Student: The target is the small ribosomal subunit protein eS24 from Thermoproteota: MNIVLLEQKLGKVGYTSNIAEGVTATVVDEKLNKLLGRLEVIILIDHMTTGTPSRATIRDFVARLYDIDPQLVIVKEILSEFGRGRSKAHIHIYESFERLRLLEPKYILRRHGIQV

The starting binder is a nanobody: EVQLVESGGGLVQPGGSLRLSCAASGRTSDVFAMGWYRQAPGKGRELVAGIDVTDGSTGYADSVKGRFTISRDNAKNTLYLQMNSLRPEDTAVYYCAFASLRISSSSRTTKIYWGQGTLVTVSS

The predicted pose of the binder on its target:
């Protein structure tokens, strides 16, 4: 996949879906970083009656929503809001695995099961 | 608009060092990413090193890790590439690139500004 194909996948801001029982995810921002070869996405997660969803759950949701290989999706961080049952996930979606390995630090690669 | 001028290329023996500079002028306030690409004869342009301006993180192609260092001087609007332990396979035209948000775009996409390139030749 290349950056042009990623550009065609834009337009998901506002999309809301249940991703698990008691967990709702909304795409709140998209930024296409053509120089670094990645799409940067912020997702707001409402989980009032449950704990913060797993990185894998978020990764799989993003891969399905954007119709891309989950190996190209990196969950950079999940930041929870105190007392609200709400989290914000920062996501990088790469044009290629080579670009992903170039730009992500080793600890993020290990966290996603990628051999360093 | 942003204008980029590379300098510092040249002929160097294997194992030598060069420092590339990229001077930026014009409107740089909306720049959010910077990088060095290179293109060897008969090959496509590849990202060598990049900086995410928002958090300062850097990344390097595996072929240059440990030998090349990307850095910048915000006060001078200058991007650098320190190239050590140079090899013949590093021979290429090196391009500086800056990314900023497209002013007239209704979406959050990038405008990439490119320099004209500086040739690095590594040969004995």
């Amino acid at each position: 996949m290349n950056i042009v194909l990623l550009e065609q996948k834009l337009g998901k801001v506002g999309y809301t879906s249940n991703i698990a029982e008691g967990v709702t995810a909304t795409v709140v921002d998209e930024k296409l970083n053509k120089l670094l070869g990645r799409l940067e996405v912020i997702i707001l997660i409402d989980h009032m009656t449950t704990g913060t969803p797993s990185r894998a759950t978020i990764r799989d949701f993003v891969a399905r929503l954007y119709d891309i290989d989950p190996q190209l999706v990196i969950v950079k961080e999940i930041l929870s809001e105190f007392g609200r049952g709400r989290s914000k996930a920062h996501i990088h979606i790469y044009e290629s695995f080579e670009r992903l390995r170039l730009l992500e630090p080793k600890y993020i690669l290990r966290r996603h099961g990628i051999q360093v | 608009e942003v204008q980029l001028v590379e300098s510092g290329g040249g002929l160097v023996q294997p194992g030598g060092s060069l420092r590339l500079s990229c001077a930026a002028s014009g409107r740089t306030s909306d720049v959010f990413a910077m990088g060095w690409y290179r293109q060897a004869p008969g090959k496509g342009r590849e990202l060598v090193a990049g900086i995410d301006v928002t958090d300062g993180s850097t990344g390097y192609a595996d072929s240059v890790k440990g030998r090349f260092t990307i850095s910048r001087d915000n006060a001078k609007n200058t991007l650098y590439l320190q190239m050590n332990s140079l090899r013949p396979e590093d021979t290429a035209v090196y391009y500086c690139a800056f990314a900023s948000l497209r002013i007239s775009s209704s979406s959050r996409t990038t405008k990439i500004y490119w320099g004209q390139g500086t040739l690095v030749t590594v040969s004995s």

Where do they meet?

Tutor: Mainly along the target's strand from D29 to N33, the loop of K34, L35 and L36, nearby R38, and a helix carrying R99 and L102. Numbering is sequential along each chain, not an antibody scheme. All structures and outcomes here are computed, and none is measured. Each trial swaps binder residues in the best design so far, the parent sequence.

Student: The first trial is A to V at position 33 in CDR1 and T to V at 109 in CDR3. A33 rests on target L35 and L36, and T109 on L32. Would this compromise the hold?

Tutor: Yes, likely severely. No reliable pose emerges, so the new contacts are unknown and neither swap can be singled out.

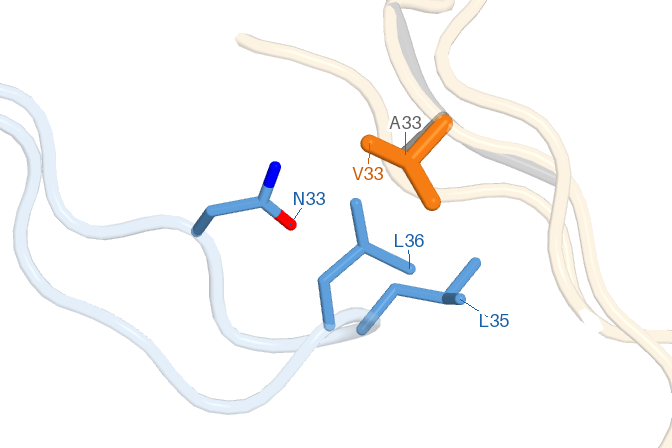
A to V at 33, overlaid on the parent pose near target N33, L35 and L36, with the old side chain gray, the new orange and the target blue. Throughout, dashed lines are the polar contacts of just the one model drawn; the text counts only contacts that most of the models share.

Student: Is A to S at position 33 tolerated, with I to G at 112? CDR3's I112 lies against target K34 and L35.

Tutor: No, predicted affinity falls sharply, with no dependable pose. Both swaps reduce hydrophobic character beside target L35, which may be the cost.

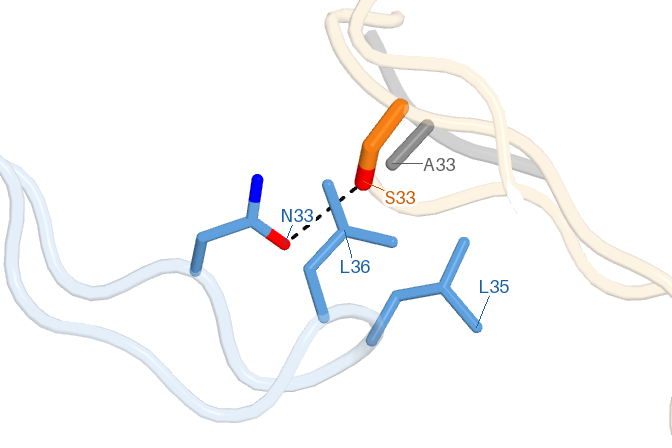
A to S at 33, with target N33, L35 and L36.

Student: Before I order F to I at position 32 and G to N at 59, do they hurt? F32 leans on target N33, while CDR2's G59 grazes L102 and L103.

Tutor: Yes, predicted binding suffers greatly. The binder has no convincing placement, so contacts cannot tell us why.

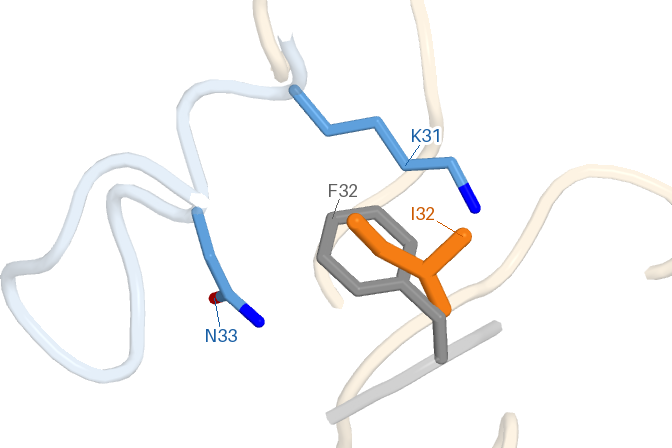
F to I at 32, with target K31 and N33.

Student: What happens with G to M at position 35, A to E at 99 and I to L at 112? G35 brushes target L35, and the other two press against it.

Tutor: Binding probably deteriorates drastically, and the pose is uncertain. Added bulk or charge around that leucine could be responsible.

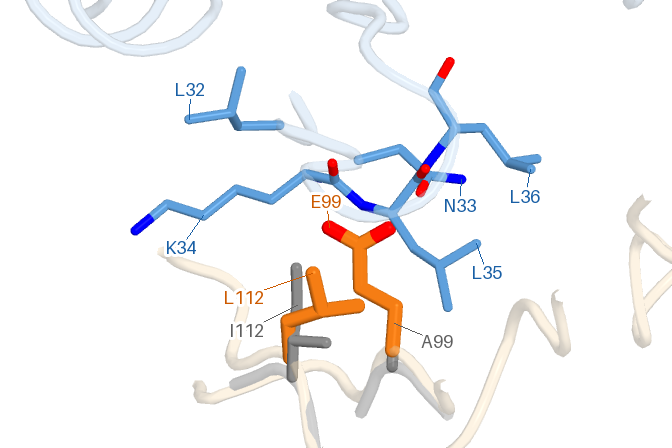
A to E at 99 and I to L at 112, overlaid on the parent pose near target L32 through L36.

Student: Would T to W at position 54, R to Y at 108 and T to M at 110 weaken the hold? T54 skims target K31. R108 salt-bridges to target D29, rests on K31 and pairs backbones with L32. T110 lies on target K34, hydrogen-bonding to its backbone.

Tutor: Yes, likely by a lot. No trustworthy pose appears. Losing the arginine's charge pairing is one suspect among several.

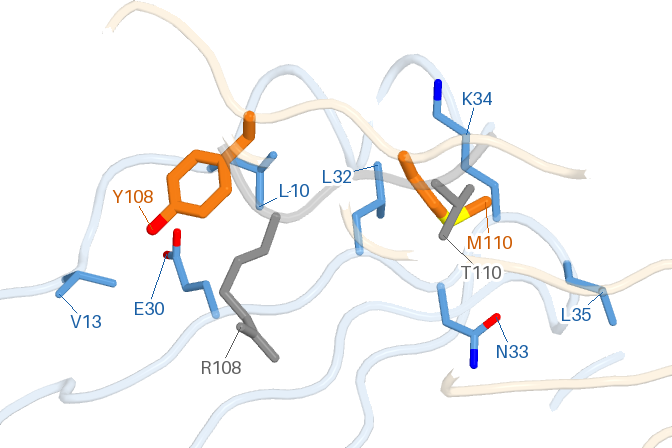
T to M at 110 and R to Y at 108, with target L10, V13, E30 and L32 through L35.

Student: Is affinity kept with G to F at position 59, R to S at 108 and T to V at 109? The originals sit by target L102, D29 and L32, respectively.

Tutor: No, the predicted loss is large, again without a settled pose. The bridge to target D29 cannot form here either, though the other swaps may contribute.

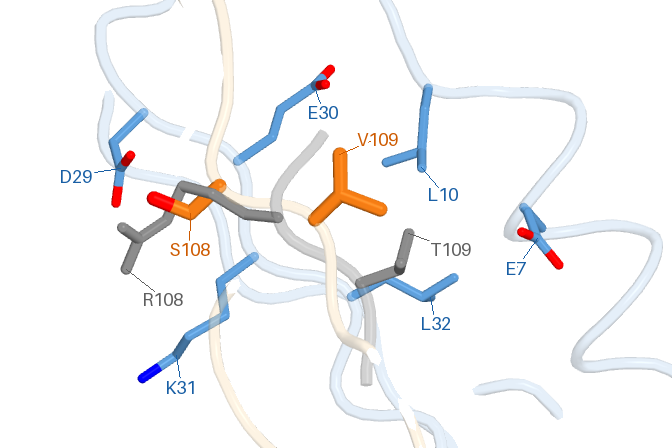
R to S at 108 and T to V at 109, with target E7, L10 and D29 through L32.

Student: Does T to D at position 110 alone hurt? That threonine bonds to target K34's backbone.

Tutor: No, it is predicted to help, and this becomes the parent sequence. D110 only brushes target L32, N33 and K34 in this model, so contacts don't explain the gain. A negative charge may suit this lysine-rich stretch.

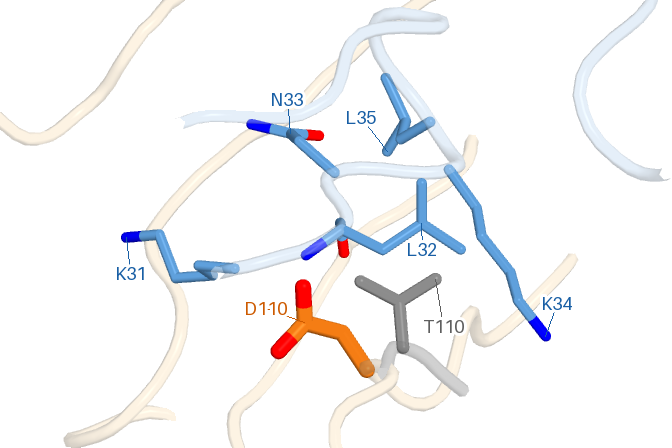
T to D at 110, with target K31 through L35.

Student: What about D to Y at position 55 with I to V at 112? CDR2's D55 has no steady partner, while I112 touches target K34 and L35.

Tutor: Binding probably improves, and both swaps are carried forward. Y55 lies against target K76 and H92 and hydrogen-bonds to E77, while V112 keeps L35. Binder D52 and R102 also lose their like-charge neighbors, target E40 and K34. The ring's added surface plausibly helps, but neither swap is isolated.

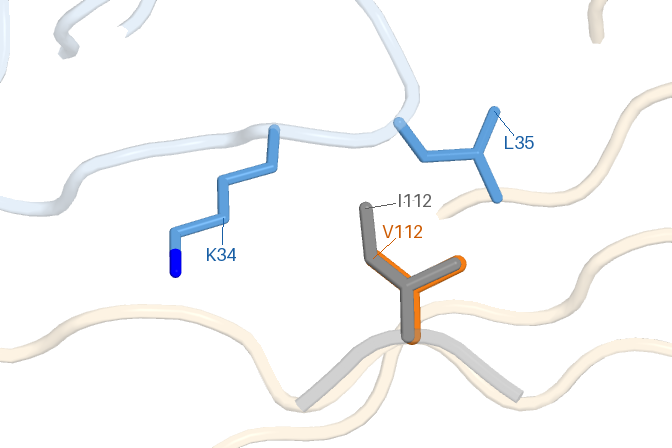
I to V at 112, with target K34 and L35.

Student: Would A to P at position 33, A to V at 97 and R to G at 108 loosen the hold? The alanines meet target L36 and L35, respectively, and R108 bridges to D29.

Tutor: Yes, probably drastically, with no credible pose. Proline restricts the backbone, valine adds bulk and glycine removes the bridge, so any could matter.

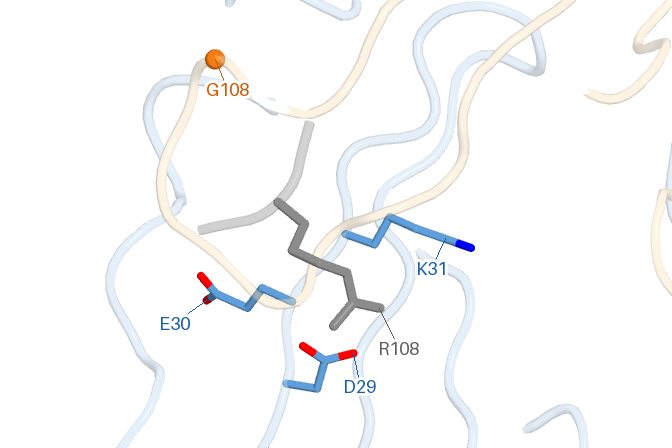
R to G at 108, overlaid on the parent pose near target D29, E30 and K31.

Student: Is S to L at position 57 tolerated, with D to T at 110? S57 grazes target L103. In the current parent sequence, D110 touches target N33 and K34 and hydrogen-bonds to the backbone of L32, K34 and L35.

Tutor: No, predicted affinity drops. L57 merely brushes target K76, and T110 bonds only to L32's backbone. That fits aspartate anchoring the loop better, although the leucine may share the blame.

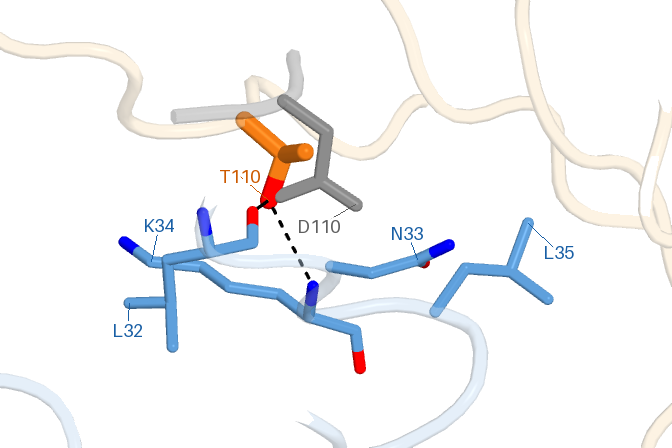
D to T at 110, with target L32 through L35.

Student: Before ordering D to N at position 52, should I expect harm? This CDR2 aspartate touches target L36 and salt-bridges to R38.

Tutor: Yes, predicted binding suffers heavily, and no reliable pose remains. Asparagine is similar in size but neutral, which suggests that the charge facing target R38 is what matters.

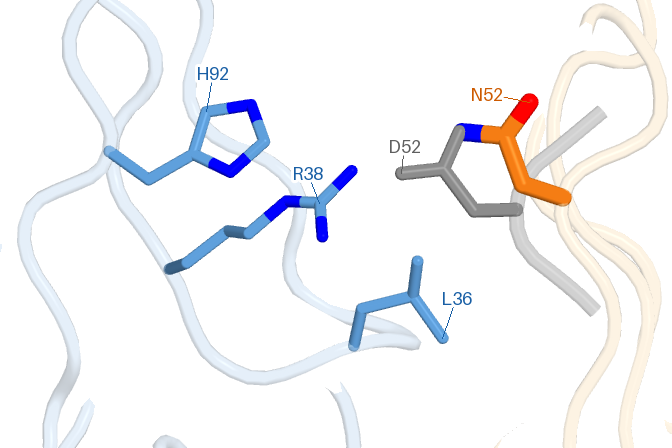
D to N at 52, overlaid on the parent pose near target L36, R38 and H92.

Student: What happens with G to D at position 35, L to E at 101 and S to P at 107? G35 and L101 lightly touch target L35 and K31, respectively, and S107 has no steady contact.

Tutor: Binding probably deteriorates sharply. Yet E101 salt-bridges to target K31, P107 reaches L10 and D35 meets L35. Binder Y37 now leans on target L35 and loses a hydrogen bond to R99. Pressing a charge against leucine may cost more than the new contacts repay.

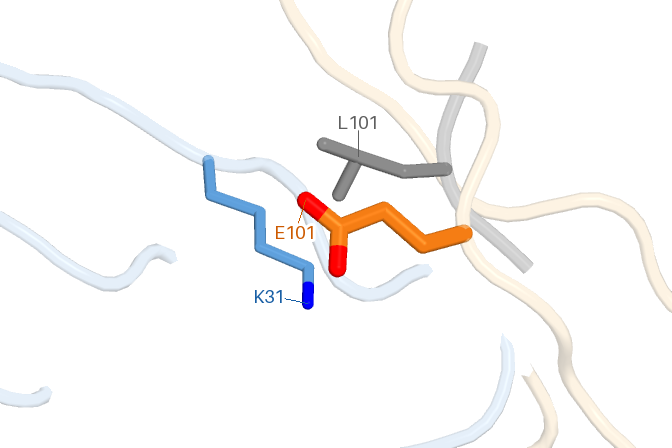
L to E at 101, with target K31.

Student: Would F to E at position 32, S to T at 57 and A to S at 99 compromise the hold? F32 rests on target K31 and N33, S57 skims L103, and A99 meets L35.

Tutor: Unlikely; the hold would probably tighten, and all three enter the parent sequence. E32 salt-bridges to target K31, while T57 and S99 keep their predecessors' contacts. The charge pair is an appealing explanation, but the credit belongs to the set.

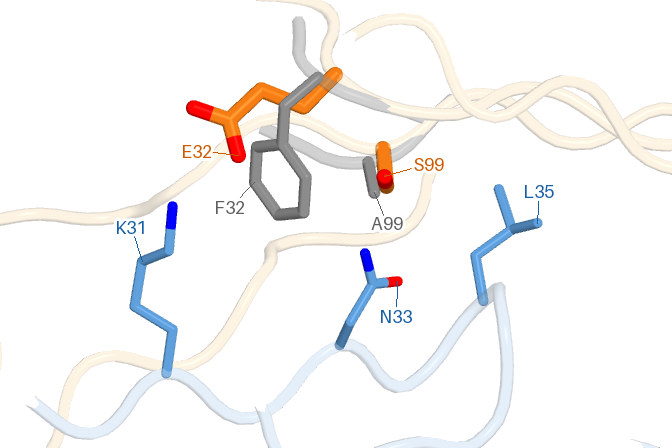
F to E at 32 and A to S at 99, with target K31, N33 and L35.

Student: Is M to Q at position 34 tolerated, with T to F at 109? M34 hardly reaches target L35, while T109 sits on L32 and K34.

Tutor: No, affinity is predicted to fall. F109 contacts target E7, L10 and L32 but leaves K34, and Q34 stays marginal. The ring may shift CDR3, or glutamine may unsettle the nanobody's core, where this methionine usually points.

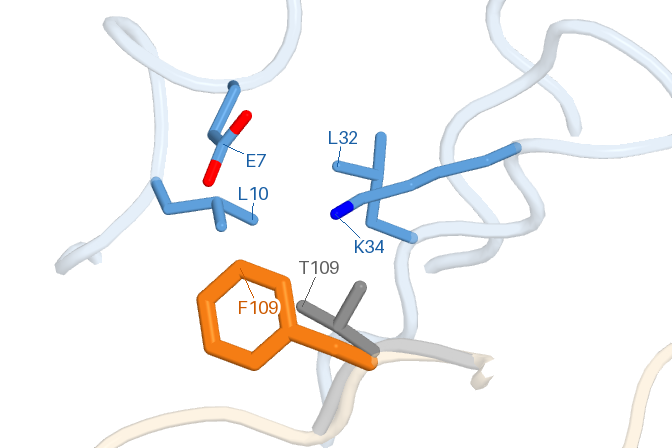
T to F at 109, with target E7, L10, L32 and K34.

Student: Do G to I at position 35, T to S at 57 and R to Y at 108 hurt? G35 and T57 graze target L35 and L103, respectively, and R108 pairs with D29.

Tutor: Yes, predicted binding suffers greatly. I35 presses on target L35 and L36, and S57 remains peripheral. Y108 keeps the backbone bond to target L32 and reaches L10, but gives up D29. Binder Y60 also loses its backbone bond to target L102. Crowding and the missing bridge are both plausible causes.

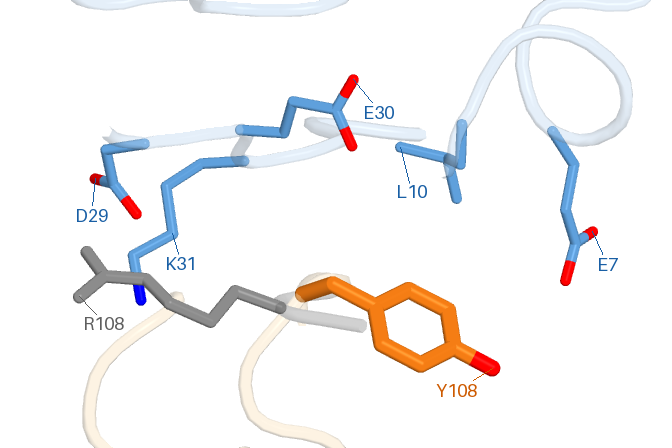
R to Y at 108, with target E7, L10 and D29 through K31.

Student: What happens with just A to V at position 33, where alanine nestles against target L35 and L36?

Tutor: Binding probably deteriorates steeply. V33 still touches both leucines, and binder Y37 and W114 now lean on target L35. However, binder Y37 and Y60 lose their hydrogen bonds to target R99 and L102. The branched side chain seems to push the partners out of alignment.

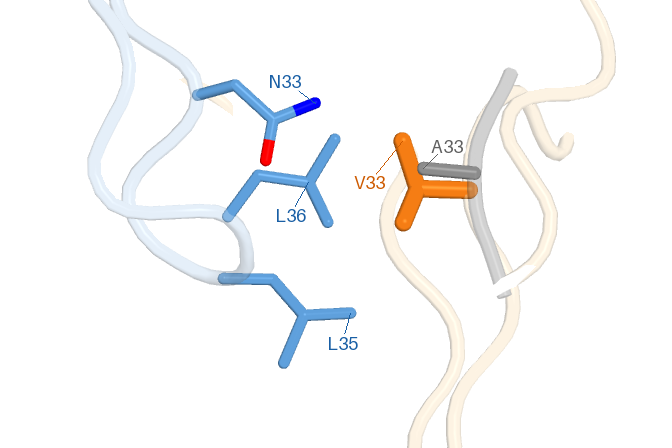
A to V at 33, with target N33, L35 and L36.

Student: Would D to S at position 110, K to Y at 111 and V to I at 112 weaken the hold? D110 grips the target from L32 to L35, K111 has no steady partner, and V112 touches K34 and L35.

Tutor: Yes, it likely weakens. S110 bonds to the backbone of target L32 and K34 but lets go of N33 and L35. Y111 finds no partner, and I112 keeps valine's contacts. Losing the aspartate is the likeliest reason, given the earlier single swap there.

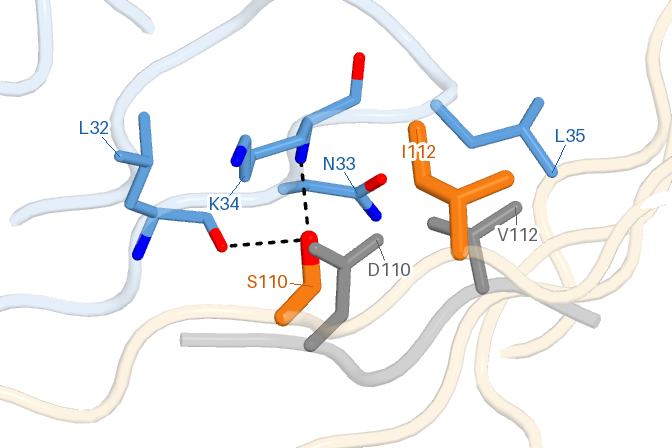
D to S at 110 and V to I at 112, with target L32 through L35.

Student: Which design comes out best overall?

Tutor: The one that adds E32, Y55, T57, S99, D110 and V112 to the starting binder: EVQLVESGGGLVQPGGSLRLSCAASGRTSDVEAMGWYRQAPGKGRELVAGIDVTYGTTGYADSVKGRFTISRDNAKNTLYLQMNSLRPEDTAVYYCAFSSLRISSSSRTDKVYWGQGTLVTVSS

Its predicted binding is far better than at the start, and its interface is modelled with confidence.

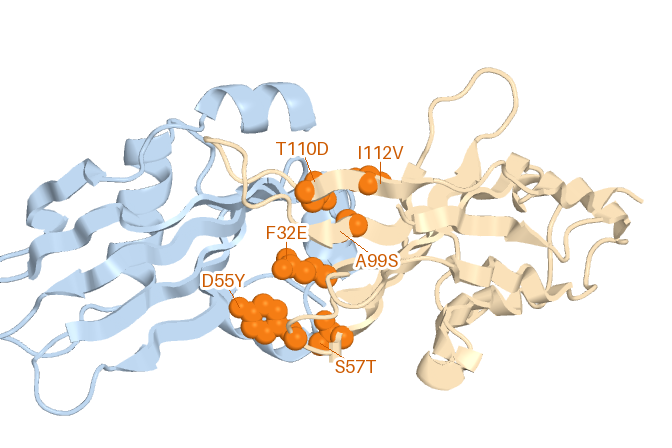
The final complex, with the target pale blue, the binder pale orange and side chains that differ from the start as orange spheres.

Student: So what does this target want from a binder?

Tutor: The predictions favor compact side chains around target L35 and L36: binder A33, G35, A97 and S99, with V112 alongside. They favor complementary charges nearby, with binder D52 facing target R38, R108 facing D29 and E32 facing K31. Binder D110 holds the backbone of the target's strand and loop, and Y55 covers K76 and H92. Binder Y37, L47 and Y60 support the contact with the target's helix at R99 and L102.

Single swaps give the clearest evidence, for alanine at 33 and aspartate at 52 and 110, while the other preferences rest on combined swaps or contacts alone. The predictions argue against crowding the target's leucine pair, neutralizing binder D52 or replacing R108, and they show that a new contact need not repay the ones it displaces.